# Side-chain replacements in an antibody Fv directed at a DUF488 family protein

The target was a DUF488 family protein from a Chloroflexota bacterium, or possibly one domain of it.

Target sequence: MKLTVSNLLEIPDIASLRVLVARKWPGLRAKEEVDQWDPDLAASAELSHLLTSKRISESKFVEQYRKELESNYSLVPWLAAIANNSGLTLVFDPSDPTTEVCVKILAEQVSVSSS

Starting Fv: VH: DVQLQESGPSLVKPSQTLSLTCSVTGDTKGLPFWSWIRKFPGNRLEYMGFVYLKGFSDYNPSLKSRISITRDTSKNQYYLDLNSVTTEDTATYYCANLSKGYWGQGTLVTVSA VL: DIVLTQSPATLSVTPGNSVSLSCRASQSISRKLHWYQQKSHESPRLLIKYASELLSGIPSRFSGSGSGTDFTLSINSVETEDFGMYFCQQVAEANLTFGGGTKLEIK

Predicted complex (target, then binder):
Amino acid sequence: MKLTVSNLLEIPDIASLRVLVARKWPGLRAKEEVDQWDPDLAASAELSHLLTSKRISESKFVEQYRKELESNYSLVPWLAAIANNSGLTLVFDPSDPTTEVCVKILAEQVSVSSS
Amino acid sequence: DVQLQESGPSLVKPSQTLSLTCSVTGDTKGLPFWSWIRKFPGNRLEYMGFVYLKGFSDYNPSLKSRISITRDTSKNQYYLDLNSVTTEDTATYYCANLSKGYWGQGTLVTVSA
Amino acid sequence: DIVLTQSPATLSVTPGNSVSLSCRASQSISRKLHWYQQKSHESPRLLIKYASELLSGIPSRFSGSGSGTDFTLSINSVETEDFGMYFCQQVAEANLTFGGGTKLEIK
């Protein structure tokens, strides 16, 4: 299985599908750096706001994000299939630090699903 | 608003390849997975597989030896090819985005001599 | 493959009465089960995600429950527009599977 997590600004030159995990499209730079944008993988605006405004801890954010992620049926097993066959790079947008937390949790979930 | 429409032949002979097209209209940005599902006489639904933006596909293991699901990146179209069909492949074929619950209207394909 | 067994195969009900439809999985799938409605000559319509999450626009008389292997779709006070086929679908594996369906028909 080829599964990588990368910063949008520092994507390595590797042969894999580059999927942006962000709720909002960050503009022209991302068009050339990623193959696909999948906003449903990112935390909701409400949950992201709670974390950035410091109204919840990171551990509570992770707990709620896992619940949100599970509402996307078939997504995680399909990502594992991609990672096993073509390779997968999960890309976060550093201008939204909640996206880095999301891709780390998502990478963990994809790794468990591929076994 | 996203809409899906299946097209292709309604009659295919045994041993031939069944080929269908899914045409998608509307804004598909951020919708990377597209699937084919079929419904047999007797109302049994079967998931066939999906395609992802760069043409990566994954299939129901029961069909893997004779199925291909592909995308034309210059069009908003997805294709199903099912080789070596038999009368047991008679079904209504749907294309769908299962993450959002978008389904085409379905197209009945009859496999008959 | 994860096999979903729906029962009963056919359920006859007088409008205004309540019904429950069963779906049983061959192995635990947690809450990773969806419910669809399909009326004659229509495409499947997603009603419930993850066992109990009712989609926007679906009437509140629909509800879902269950976890693990046993799941129930309930319709409180059936209306004439509710007649048709109901399917469960598991989303625990990449190879998605559907139940055999329950036909809800007028008594």

The site combined a strand carrying Q36, W37 and D38, a loop carrying Y73, and a helical surface including L75, W78 and I82. Initially, VH covered the strand and much of the helix, while VL gathered around Y73 and also reached W78. Binder residues are marked VH or VL, unmarked residues belong to the target, and numbering is sequential along each chain. All structures and outcomes were predictions from a structural model, plausible but untested by experiment.

## 1. VH K29G, Y52G and L98I with VL Q89L

In the starting design, VH K29 lay against W37, VH Y52 against V19, Q36 and I82, and VH L98 against Y73, to which its backbone hydrogen-bonded. VL Q89 grazed Y73. Together, the four replacements were predicted to weaken binding greatly and were discarded. The variant could not be placed reliably on the target. Removing the tyrosine ring may have left a cavity, but no replacement was isolated.

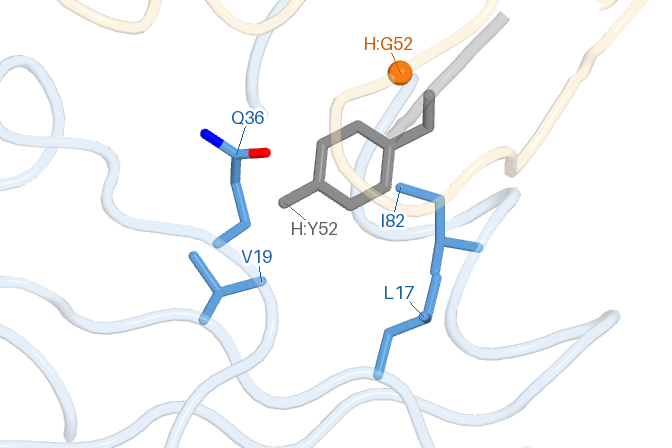
VH Y52G near L17, V19, Q36 and I82, with the variant laid onto the earlier pose (old side chain gray, new orange, target residues blue). Here and below, any dashes link polar atoms that lie close in one sampled model; the text follows the consensus of the predictions, so the two can differ.

## 2. VL V91S

VL V91, in CDR-L3, rested against Y73. Serine was predicted to strengthen binding, and this variant became the current lead. It kept that contact, while VL K49 and VL Q89 closed on Y73, the latter with a hydrogen bond. VL Y50 lost its bond to the Y73 backbone, and VL A94 drew back from P77. The smaller side chain probably let the target's tyrosine settle among polar partners.

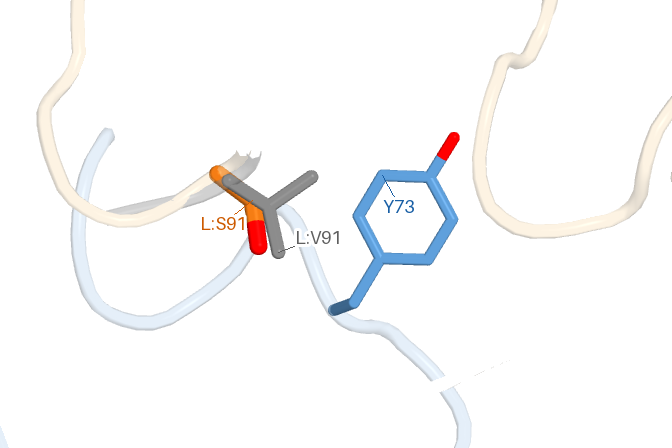
VL V91S beside Y73, with the old binder laid onto the new pose.

## 3. VH K54S

In CDR-H2, VH K54 touched Q36 and hydrogen-bonded to it through its backbone. The replacement was predicted to strengthen binding and was carried forward. Serine preserved both interactions and also met L17, while VH F56 gained contact with N85 and VH D58 lost a bond to it. A short, uncharged side chain may have fitted beside the hydrophobic L17 more easily than lysine.

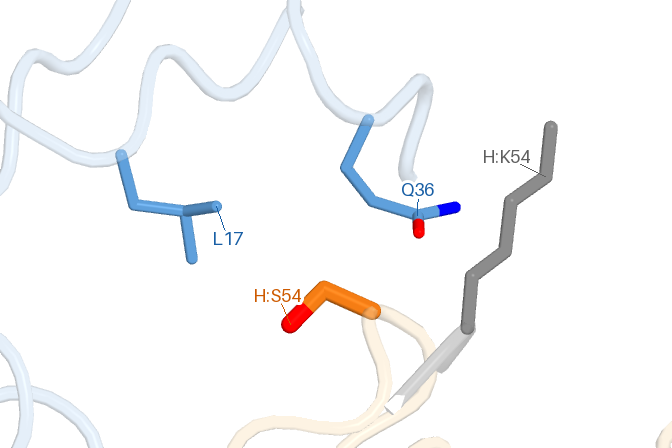
VH K54S with target residues L17 and Q36.

## 4. VH G30N, P32S and D58Y with VL E93D

The backbone of VH G30 hydrogen-bonded to D40. The other contacts were faint: VH P32 with D38, D40, N72 and L75, VH D58 with A81 and N85, and VL E93 with P77. Binding was predicted to strengthen, and all four replacements entered the current lead.

VH N30 now lay against D40, VH S32 hydrogen-bonded to D38, and VH Y58 covered A81, while VL D93 remained peripheral. VL S91 gained a bond to the Y73 backbone, although VH L98 lost its bond to that residue. A hydroxyl facing a carboxylate and a ring over alanine were both plausible benefits, but their contributions could not be separated.

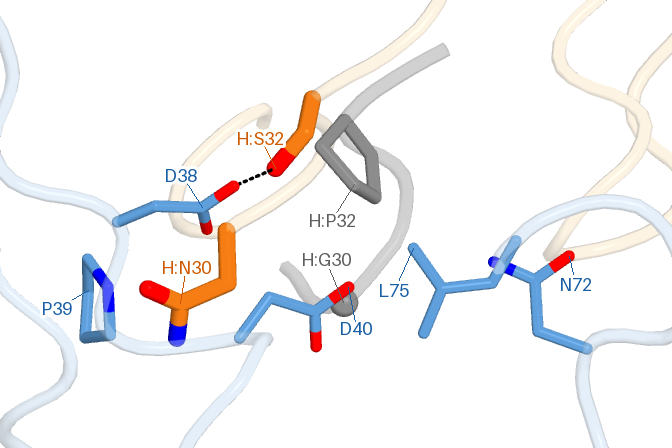
VH P32S and G30N near D38, P39, D40, N72 and L75.

## 5. VH Y52F, S54G and S99D with VL S91N

VH Y52 by now contacted L17, Q36, D38 and I82 and hydrogen-bonded to D38. VH S54 met L17 and Q36, VH S99 touched N72, and VL S91 held Y73. This combination was predicted to weaken binding sharply and was dropped. VH F52 lost D38, and VH G54 and VL N91 only skimmed the target. New interactions, including a bond from VH D99 to the S74 backbone and a salt bridge between VH K100 and D40, apparently could not compensate.

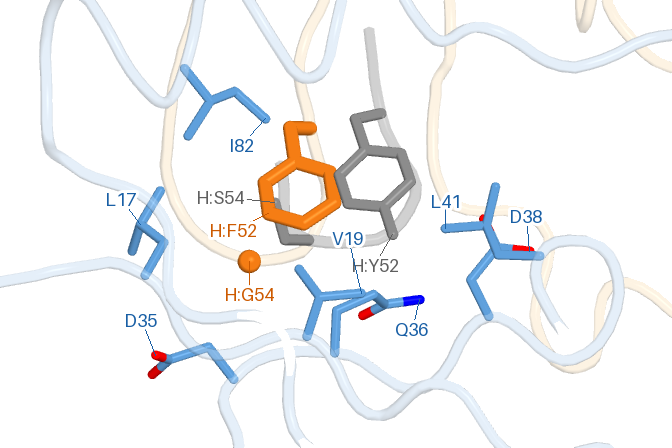
VH Y52F and S54G near L17, V19, Q36, D38 and I82.

## 6. VH Y52H

The ring of VH Y52 spanned L17, Q36 and I82, with its hydrogen bond directed to D38. Histidine was predicted to weaken binding, so tyrosine stayed. Only the Q36 contact survived at this position, and neighbouring VH L53 lost Q36. The smaller ring was probably too short to reach either the hydrophobic patch or the carboxylate.

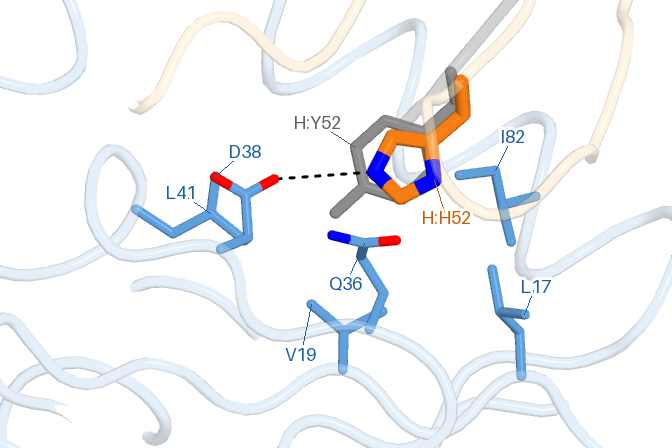
VH Y52H among L17, V19, Q36, D38 and I82.

## 7. VL D93T

VL D93 brushed P77, S114 and S115 at the rim of the interface. Threonine left predicted binding essentially unchanged and was not adopted. It made the same glancing contacts, suggesting that the negative charge mattered little here.

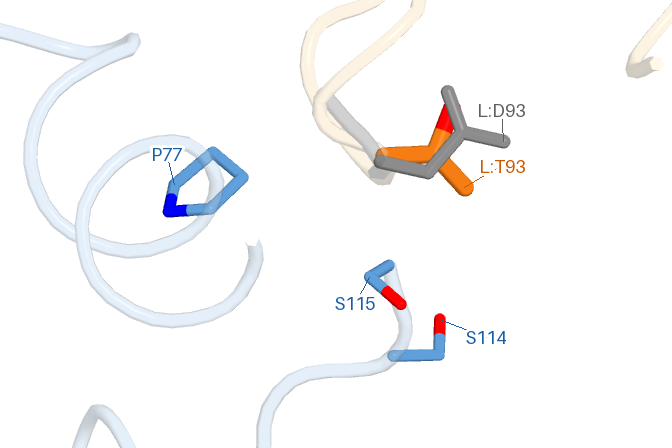
VL D93T near P77, S114 and S115.

## 8. VH S32R and F33L with VL Y50K and Q89M

VH S32 hydrogen-bonded to D38, and VH F33 sat on L75, W78 and I82. VL Y50 contacted E70 and Y73 and bonded to the E70 backbone, while VL Q89 bonded to Y73. The predicted result was a severe weakening of binding, and the current lead stood. No dependable pose emerged. Losing aromatic surface and polar partners in both chains may have been responsible, although no single replacement could be blamed.

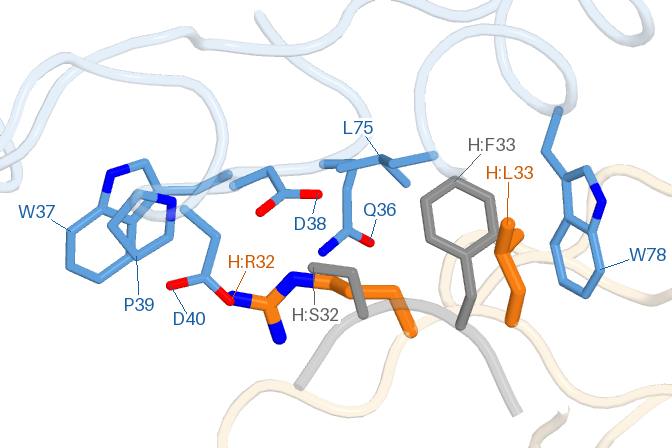
VH F33L and S32R near Q36, D38, D40, L75 and W78.

## 9. VH Y52F

This replacement removed just the hydroxyl of VH Y52, the residue bonded to D38 and nestled against L17, Q36 and I82. It was predicted to weaken binding greatly and was rejected. Phenylalanine retained the latter contacts and added V19, but lost D38; VH L53 again left Q36. The hydroxyl therefore seemed important, and its removal could have sufficed to explain variant 5. The contacts did not explain why histidine, which also lacked the bond, had cost less.

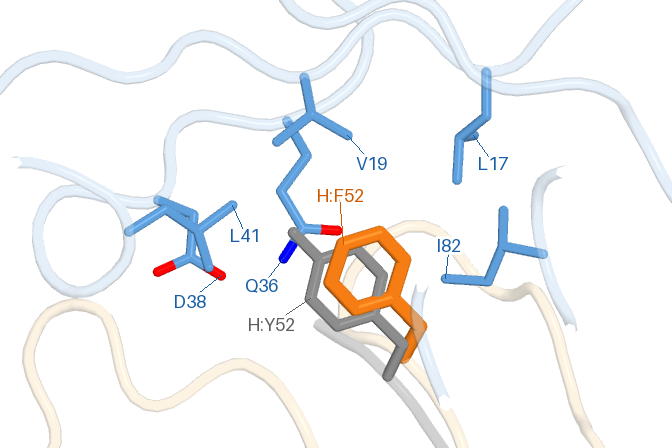
VH Y52F among L17, V19, Q36, D38 and I82.

## 10. VH Y52P, L53D and S99G with VL K49H

VH Y52 and VH L53 both lay against Q36 and D38, the tyrosine supplying a hydrogen bond. VH S99 touched N72, and VL K49 skirted E70, S71 and Y73. Much weaker binding was predicted, and none of the replacements was kept. The model found no trustworthy placement. Proline could not bond to D38 and an adjacent aspartate might have repelled it, but these remained inferences from a combined change.

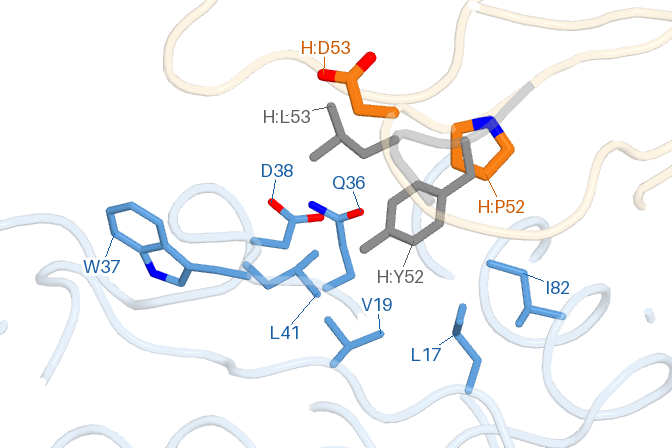
VH Y52P and L53D near L17, Q36, D38 and I82, with the variant laid onto the earlier pose.

## 11. VH S35N and Y52G with VL H34A and S91N

VH S35 lightly touched W78, VH Y52 linked D38 to the patch around I82, and VL H34 and VL S91 flanked Y73. This set was predicted to weaken binding substantially, leaving the current lead in place. The pose shifted: VH N35 met W78, but VH G52 and VL A34 made no stable contact, and VL N91 left Y73. Loosening two regions together probably allowed the Fv to slip.

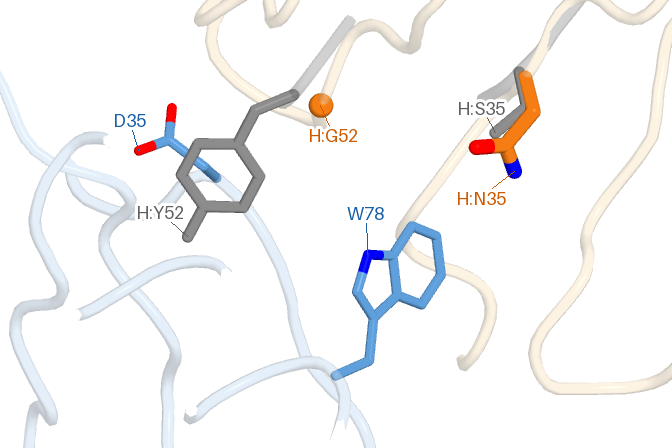
VH Y52G and S35N with D35 and W78, the old binder laid onto the new pose.

## 12. VH W34F

VH W34, in CDR-H1, had no persistent contact with the target. Predicted binding was about the same with phenylalanine, and tryptophan was retained. The new ring likewise stayed out of the interface, which probably explained the tolerance. The salt bridge between VH K100 and D40 appeared without evident benefit.

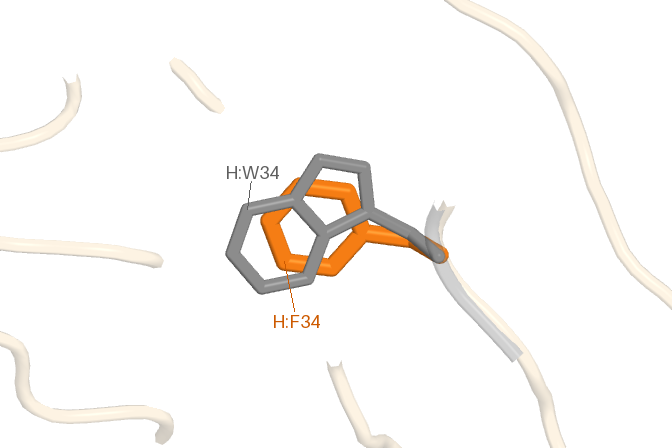
VH W34F, with no target residue close enough to be drawn.

## 13. VH L98V

In the current lead, VH L98 of CDR-H3 leaned on W78. Valine was predicted neither to strengthen nor to weaken binding appreciably and was not taken forward. It kept W78 and added contact and a backbone hydrogen bond with Y73, while VL Y50 lost its bond to E70. These changes may have cancelled, or simply mattered little.

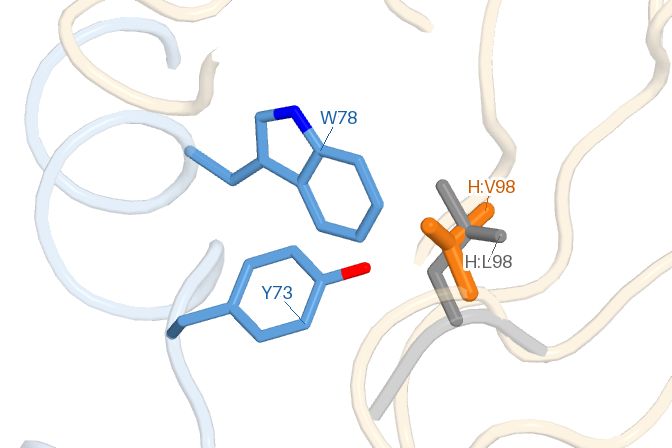
VH L98V with Y73 and W78.

## 14. VH L98D

Here an acidic residue replaced VH L98, which rested on W78. The effect on predicted binding was negligible, and leucine remained. Aspartate only grazed Y73 and W78, and VH Y58 lost A81. Taken with the valine variant, this suggested that the side chain contributed little, perhaps because other residues already surrounded W78.

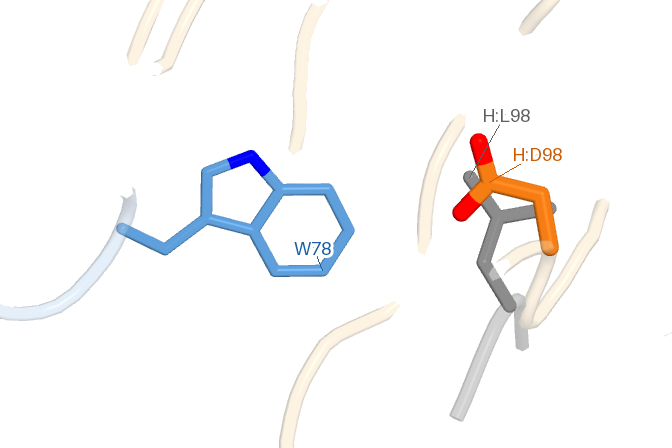
VH L98D beside W78.

## 15. VH F56G and S99G with VL K49R and S91Q

VH F56 covered I82, N85 and S86, and VH S99 touched N72. VL K49 lay loosely near E70, S71 and Y73, while VL S91 bonded to the Y73 backbone. The variant was predicted to weaken binding considerably and was set aside. VL Q91 formed hydrogen bonds with S74, but both glycines made only marginal contact, VL R49 disengaged, and VH F33 lost I82. Reduced coverage of the helix was a possible cause, though not an isolated one.

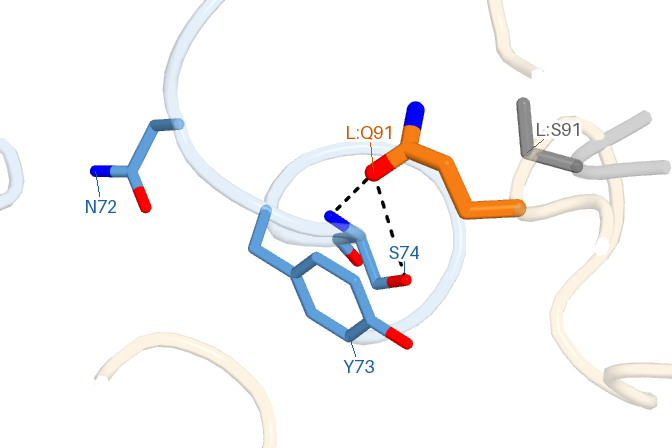
VL S91Q near N72, Y73 and S74.

## The resulting design and the preferences of the site

The best design overall was variant 4, carrying VH G30N, P32S, K54S and D58Y with VL V91S and E93D. It was predicted to bind far more strongly than the starting Fv, with a confidently modelled interface.

Final Fv: VH: DVQLQESGPSLVKPSQTLSLTCSVTGDTKNLSFWSWIRKFPGNRLEYMGFVYLSGFSYYNPSLKSRISITRDTSKNQYYLDLNSVTTEDTATYYCANLSKGYWGQGTLVTVSA VL: DIVLTQSPATLSVTPGNSVSLSCRASQSISRKLHWYQQKSHESPRLLIKYASELLSGIPSRFSGSGSGTDFTLSINSVETEDFGMYFCQQSADANLTFGGGTKLEIK

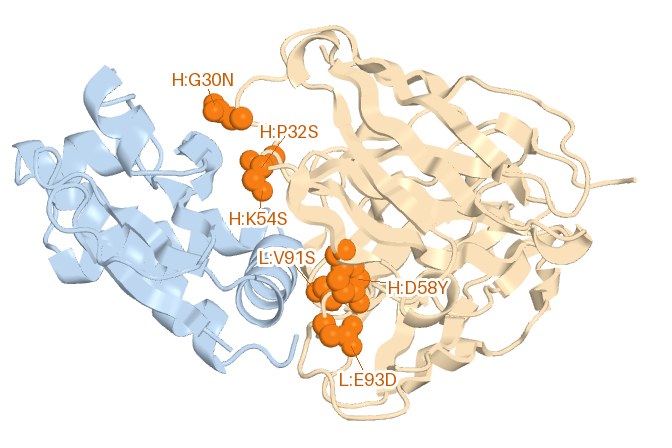
The final complex, with the target pale blue, the binder pale orange, and side chains differing from the start as orange spheres.

The predictions most clearly favored tyrosine at VH 52, with its ring against L17 and I82 and its hydroxyl toward D38. Serine was preferred to lysine at VH 54 and to valine at VL 91, where Y73 was enclosed by VL H34, Y36, Y50 and Q89. Aromatic residues at VH 33, 47, 50, 56 and 58 covered the helix from L75 to S86, and VH S32 gave D38 another polar partner, although none of these was varied alone.

VH 34, VH 98 and VL 93 tolerated the replacements tried, and a salt bridge to D40 brought no evident gain. The predictions argued against shortening VH Y52 or removing its hydroxyl and, less conclusively, against enlarging VL S91 or stripping the rings that faced Y73, W78 and I82.